# Side-chain choices in a minibinder against MSMEG_2508

How can a small protein grip a site that mixes a strand's backbone hydrogen-bonding groups with nonpolar side chains and charges of both signs? That is the problem posed by UPF0102 protein MSMEG_2508/MSMEI_2448. Every structure and outcome here is computed, and no binding has been measured.

Target sequence: MGMSSLTRAELGALGEEVAVEHLAALGLKTLARNWRCRYGELDIIAEDAATGTVVFVEVKTRSGDGFGGLAEAVTPQKVRRIRRLAAIWLAAQDAHWAVLRIDVIGVRVGRSRDPEIVHLAGVG

Starting binder: MPKVKLIFIVDGEKKPTVVKDKEKLQRYLIKQPGLRIPFNGDHEVELIISKKSVIVRIRYRRKGKRIIIERKLPREKVELYQ

Predicted structure:
Amino acid sequence: MGMSSLTRAELGALGEEVAVEHLAALGLKTLARNWRCRYGELDIIAEDAATGTVVFVEVKTRSGDGFGGLAEAVTPQKVRRIRRLAAIWLAAQDAHWAVLRIDVIGVRVGRSRDPEIVHLAGVG
Amino acid sequence: MPKVKLIFIVDGEKKPTVVKDKEKLQRYLIKQPGLRIPFNGDHEVELIISKKSVIVRIRYRRKGKRIIIERKLPREKVELYQ
Repeated sequence: MGMSSLTRAELGALGEEVAVEHLAALGLKTLARNWRCRYGELDIIAEDAATGTVVFVEVKTRSGDGFGGLAEAVTPQKVRRIRRLAAIWLAAQDAHWAVLRIDVIGVRVGRSRDPEIVHLAGVG
Repeated sequence: MPKVKLIFIVDGEKKPTVVKDKEKLQRYLIKQPGLRIPFNGDHEVELIISKKSVIVRIRYRRKGKRIIIERKLPREKVELYQ
């Protein structure tokens, strides 16, 4: 069955798991996953406790494709949407963070090449 | 012991660049949030310099995966000597 038989939903879930593990390896603790409100959703919300930083992470997963997909995830419109959703999530929290950061993580999976993670830290 | 290879790219060209304290700059880059890397292998760090910004690009491998981390810094936060 392998990765070539995964649905888009299964591929997205795999990519998100890879991203969460990657963030943990960098010392970031996941606070929430697949958070939703009436205006949209946020893929991963993570924390760097050492710097008081909350990080809102968008994950894009691809199989077999080139580099073009991650550039699509980093548009001014996308960043503004993530920032709006981040503000809604933050307003509901009793906690405060000194620094807010938006990251994009591209995960490429497939049997014909080594898995690849491209992590754009601090896009907005 | 993991190695950090430091590469400077200025205006699209790889150039020799002299920094006042290369070891201090390397330690700063490795310890930054979003740049903290598990020390399990060799790392390549590129500084891509333009008029307005510096892109720090870190390349390494972990658990069979190729990892690229990029962070954009304001140009004024990076002091370079050439």

Each variant makes one substitution in the incumbent, the best binder so far, and is compared with it.

## The binder's contact loop and pairing strand

Problem: Loop residue Gly34 grazes target Arg101. What does Gly34Asn do?

Solution: Predicted affinity is about the same, and the starting design remains the incumbent. Asparagine also only grazes Arg101, so its amide apparently finds no useful partner.

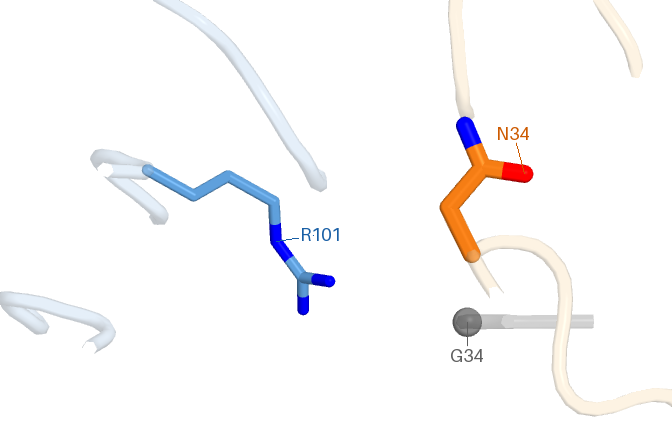
Gly34Asn near target Arg101, with the old residue gray, the new one orange and target residues blue. Each close-up shows one of several predicted models, with close polar atoms joined by dashes; the text counts only contacts that most of the models share.

Problem: Ile67, on the binder strand that pairs with the target, rests against target Ile117. How does Ile67Ser fare?

Solution: Predicted affinity is far lower, so isoleucine stays. The variant cannot be placed reliably on the target. Small, polar serine probably gives up important nonpolar packing.

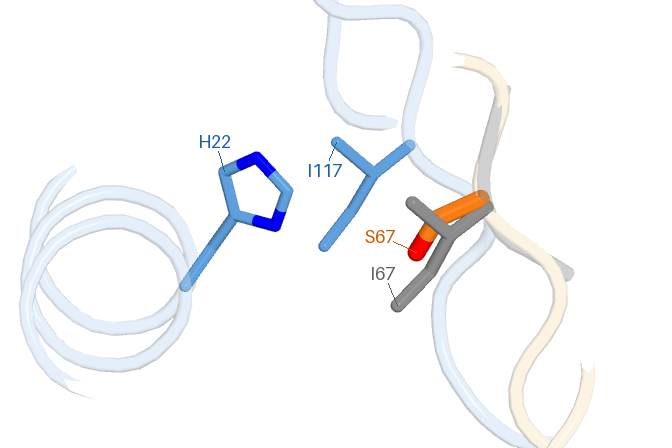
Ile67Ser with target His22 and Ile117.

Problem: On the same strand, Lys65 lies against target Val18, Pro115 and Ile117. What follows from Lys65Trp?

Solution: Little changes in predicted affinity, and lysine is kept. Tryptophan retains those contacts and adds target Val107, Val109 and Glu116, while binder Pro33 leaves target Thr51. Covering more surface brings no clear benefit here.

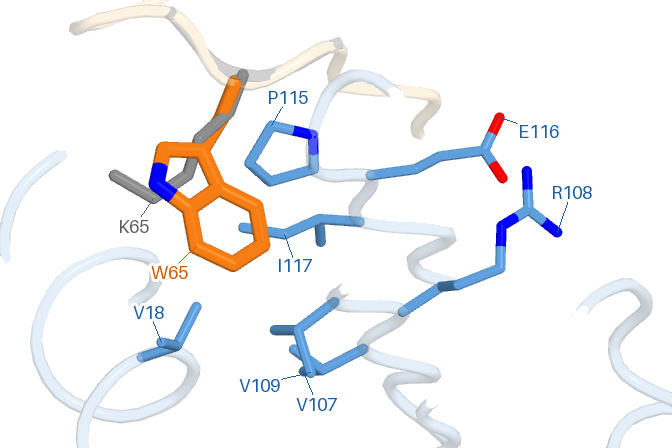
Lys65Trp among target Val18, Val107, Val109, Pro115 and Ile117.

Problem: Strand residue Ile69 nestles against target His22, Leu26 and His119. What is the effect of Ile69Arg?

Solution: The incumbent stands, with predicted affinity essentially level. Arginine meets the same residues, perhaps using its hydrocarbon stem in place of isoleucine. Binder Arg36 gains a hydrogen bond to the target's Leu26 backbone, and binder Pro33 loses target Thr51.

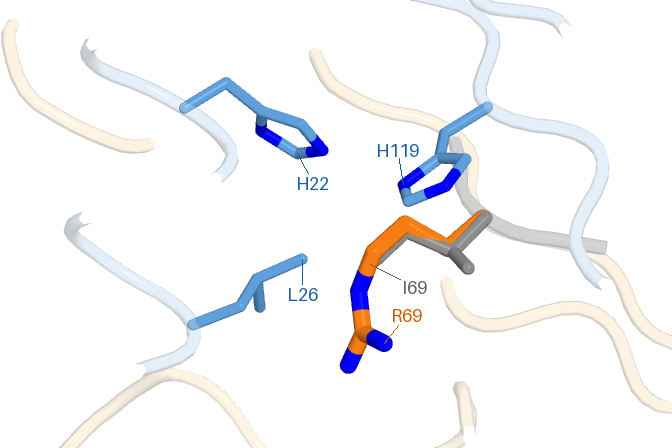
Ile69Arg with target His22, Leu26 and His119.

Problem: Gly34 makes only glancing contact with target Arg101. What happens with Gly34Trp?

Solution: Predicted affinity hardly moves, and glycine remains. Even this large ring only skims target Arg101 and Ala121, which suggests there is no pocket within reach.

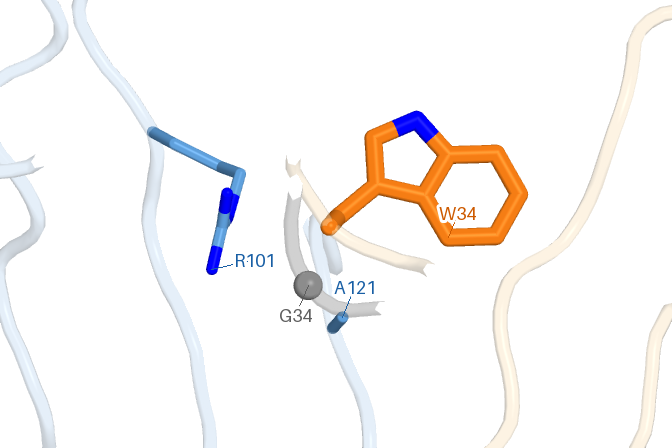
Gly34Trp near target Arg101 and Ala121.

Problem: Ile67 meets target Ile117. How does Ile67Gln compare?

Solution: This variant is far lower in predicted affinity and is set aside. No dependable bound arrangement emerges. Since the longer glutamine fares like serine, the position probably needs nonpolar character as well as bulk.

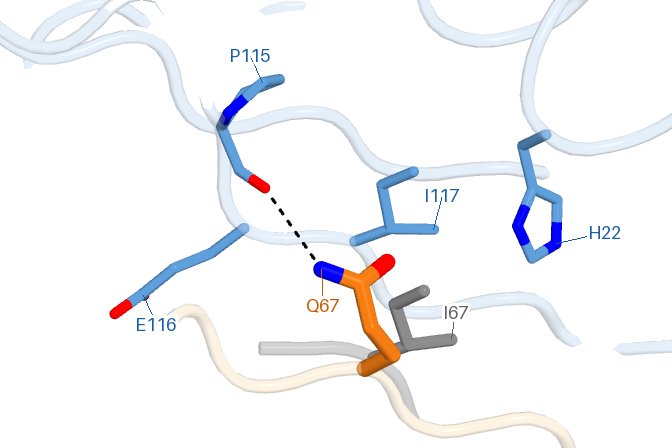
Ile67Gln with target His22, Pro115, Glu116 and Ile117.

Problem: Strand residue Arg66 forms a salt bridge with target Glu116, sits near the like charge of target Arg113, and pairs its backbone with target Pro115 and Ile117. What does the charge reversal Arg66Glu do?

Solution: It leaves predicted affinity similar, so arginine stays. Glutamate lies against Pro115, and the backbone now pairs with Glu116 and Ile117. Nearby contacts shift, and binder Arg61 loses its salt bridge to target Asp114. Continued strand pairing may matter more here than charge.

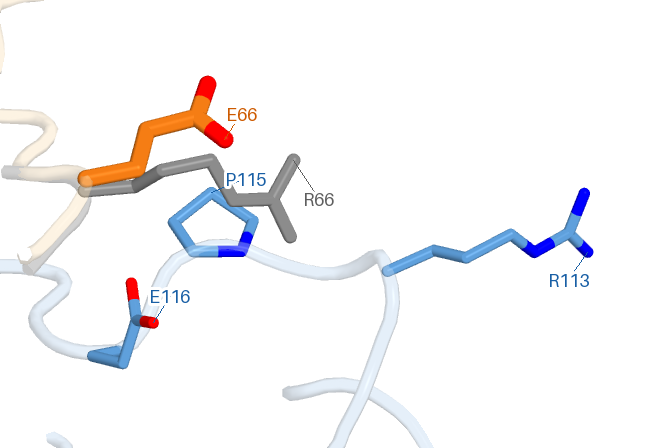
Arg66Glu with target Arg113, Pro115 and Glu116.

Problem: Farther along the strand, Arg71 sits near another positive charge, target Arg101. What comes of Arg71Ala?

Solution: Predicted affinity holds steady, and the incumbent is unchanged. Alanine just brushes target Ala121, while binder Pro38 gains target Leu26 and binder Pro33 loses target Thr51. The neighboring like charges seem to cost little.

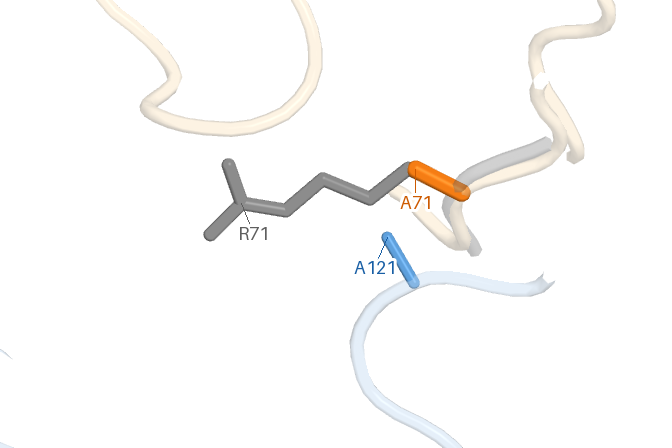
Arg71Ala beside target Ala121.

Problem: Ile69 contacts target His22, Leu26 and His119. How does the bulkier Ile69Trp fare?

Solution: With no real difference in predicted affinity, isoleucine is retained. Tryptophan lies against target His119 and Ala121, while binder Ile67 and Pro38 pick up target His22 and Leu26, respectively. These residues may make up for what the ring leaves uncovered.

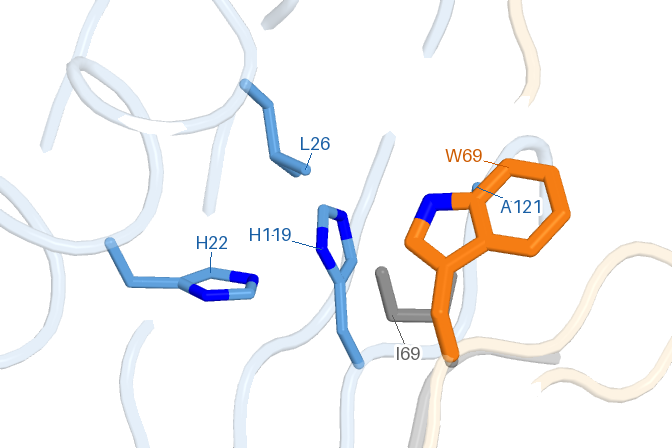
Ile69Trp with target His22, Leu26, His119 and Ala121.

## The binder's helix and charged interface residues

Problem: Ile30, in the binder's first helix, has no persistent contact with the target. What does Ile30Gln change?

Solution: Predicted affinity is higher, and this variant becomes the incumbent. Glutamine makes no lasting contact either, but binder Leu35 now meets target Ala121, and binder Ile67 reaches target His22. The effect is probably indirect, through how the binder settles onto the site.

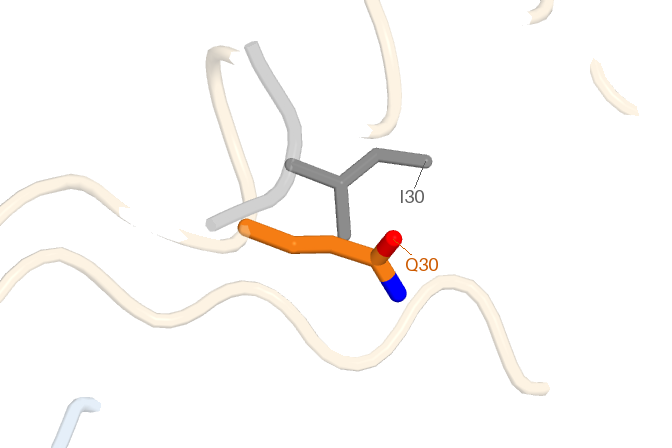
Ile30Gln, with no target residue close enough to show.

Problem: In this incumbent, strand residue Lys65 touches target Val18 and Pro115. What about Lys65Arg?

Solution: The two are comparable in predicted affinity, so lysine stays. Arginine adds target Ile117, while binder Ile67 loses target His22. Lysine, arginine and tryptophan all offer a stretch of nonpolar surface, which may be enough here.

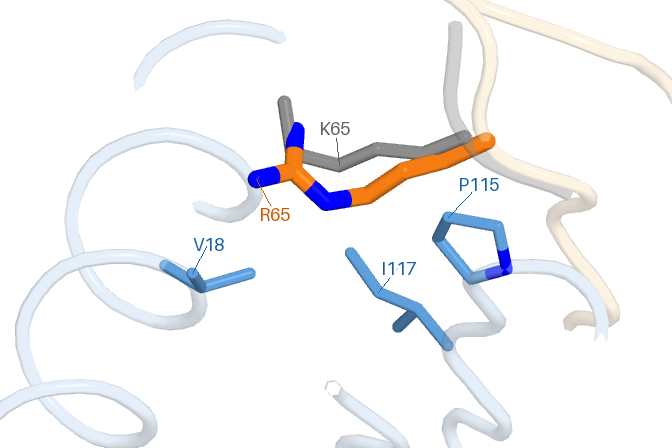
Lys65Arg with target Val18, Pro115 and Ile117.

Problem: Loop residue Arg36 makes a salt bridge with target Asp48 and a backbone hydrogen bond with target Leu26. What follows from Arg36Ser?

Solution: Lower predicted affinity leaves the incumbent in place. Serine loses both interactions and only brushes Leu26. Arginine's reach and positive charge likely help tether the loop to the target.

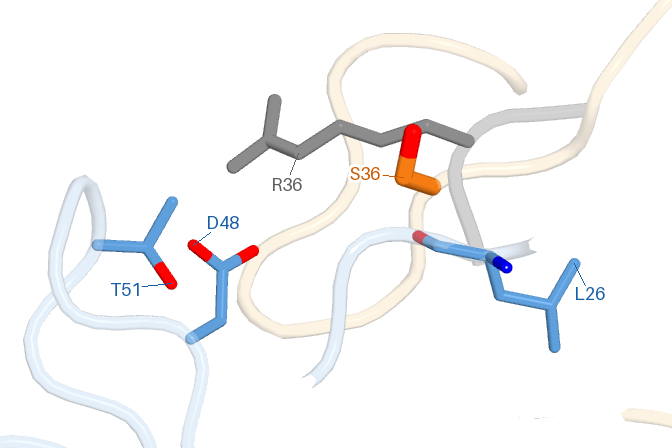
Arg36Ser with target Leu26, Asp48 and Thr51.

Problem: Strand residue Arg71 now lightly touches target Ala121. How does Arg71Asn compare?

Solution: Predicted affinity is lower, and arginine is kept. Asparagine actually sits more firmly against Ala121, so the contacts do not explain the decline. Alanine is tolerated here in the starting design, which argues against a simple need for positive charge.

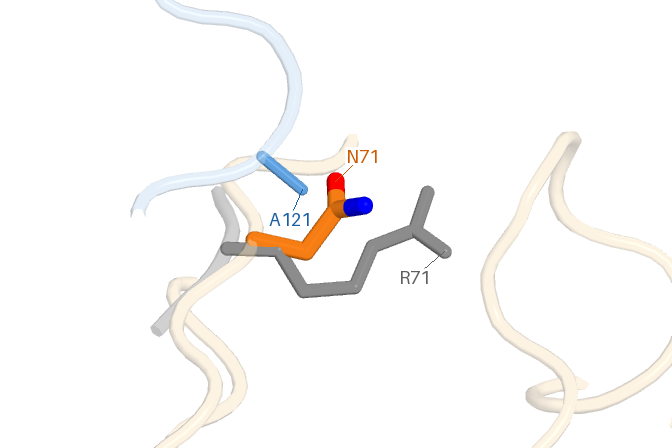
Arg71Asn beside target Ala121.

## The binder's framework and the strand junction

Problem: Ile9, on the binder's first strand, makes no sustained target contact. What is the effect of Ile9Asn?

Solution: Predicted affinity is far higher, and Asn9 joins Gln30 in the new incumbent. Asparagine likewise has no regular partner on the target. Binder Lys65 regains target Ile117, while binder Pro33 loses its packing with target Thr51 and its hydrogen bond to target Arg101, and binder Gly34 loses one to target Asp48. These shifts do not account for so large a gain, which might arise within the binder's own fold.

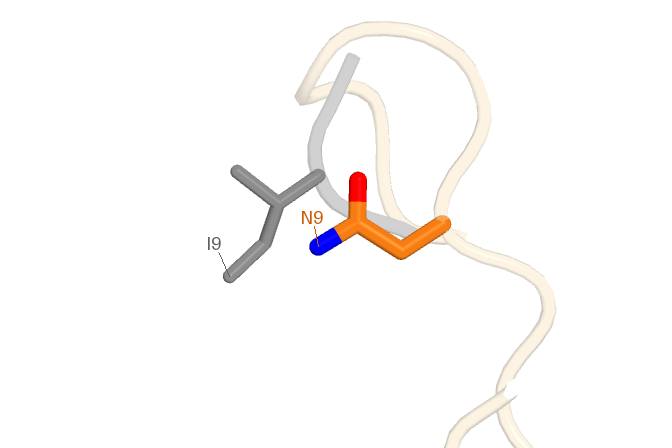
Ile9Asn, with no target residue near enough to draw.

Problem: Strand residue Glu70 pairs its backbone with target His119 and Ala121. What happens when Glu70Gln removes its charge?

Solution: Predicted affinity is much as before, and glutamate remains. Glutamine preserves the pairing and adds contact with target Leu120. The backbone probably does most of the work at this position.

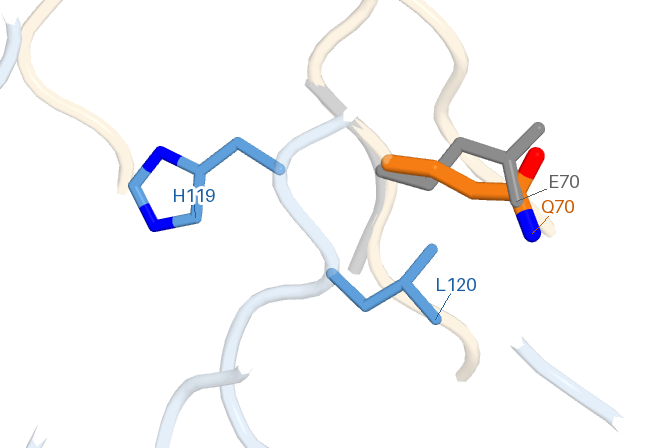
Glu70Gln with target His119 and Leu120.

Problem: Pro33, in the binder's first helix, now only skims target Arg101. What does Pro33Phe do?

Solution: The variant has higher predicted affinity and takes over as the incumbent. Phenylalanine has no stable target contact, though binder Arg66 gains a salt bridge with target Asp114. Replacing proline relaxes a backbone constraint, which may let the binder seat itself better.

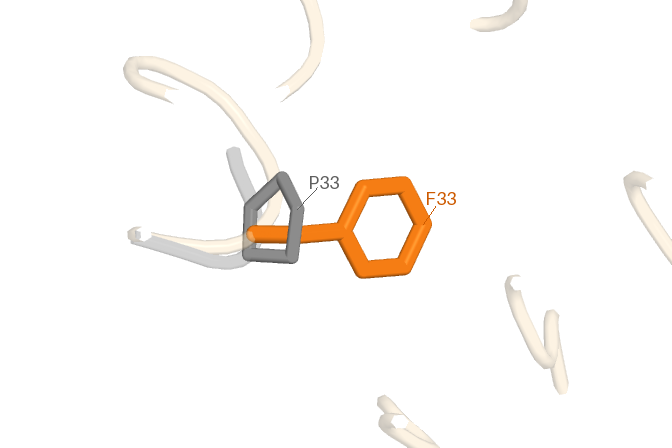
Pro33Phe, with no target residue close enough to appear.

## The whole interface

The best design carries Ile9Asn, Ile30Gln and Pro33Phe. Its predicted affinity is far higher than that of the starting design, and its interface is modelled with confidence.

Final binder: MPKVKLIFNVDGEKKPTVVKDKEKLQRYLQKQFGLRIPFNGDHEVELIISKKSVIVRIRYRRKGKRIIIERKLPREKVELYQ

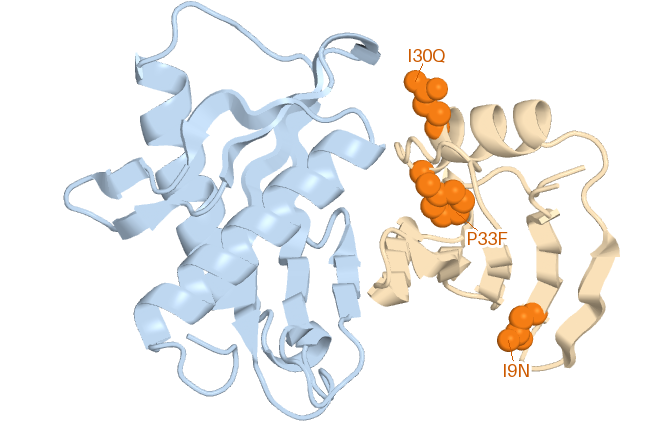
The final complex, with the target pale blue, the binder pale orange and the substituted side chains as orange spheres.

The predictions favor a binder strand whose backbone, at positions 66, 68 and 70, pairs with the target from Pro115 to Ala121. They favor a nonpolar side chain at binder position 67, here isoleucine against target Ile117, and a long, positive one at 36, here arginine reaching target Asp48. Binder Arg61 also forms a modelled salt bridge with target Asp114, as do binder Arg62 and Lys63 with target Glu21, though no variant substitutes these residues.

Binder positions 65 and 69 accept several large side chains with nonpolar surface, while 34, 66 and 70 are indifferent to the substitutions tried. Away from direct contact, the predictions prefer Asn9, Gln30 and Phe33 in the binder. They disfavor serine or glutamine at 67 most strongly, followed by serine at 36 and asparagine at 71, and they give no clear reward for simply adding bulk to the interface.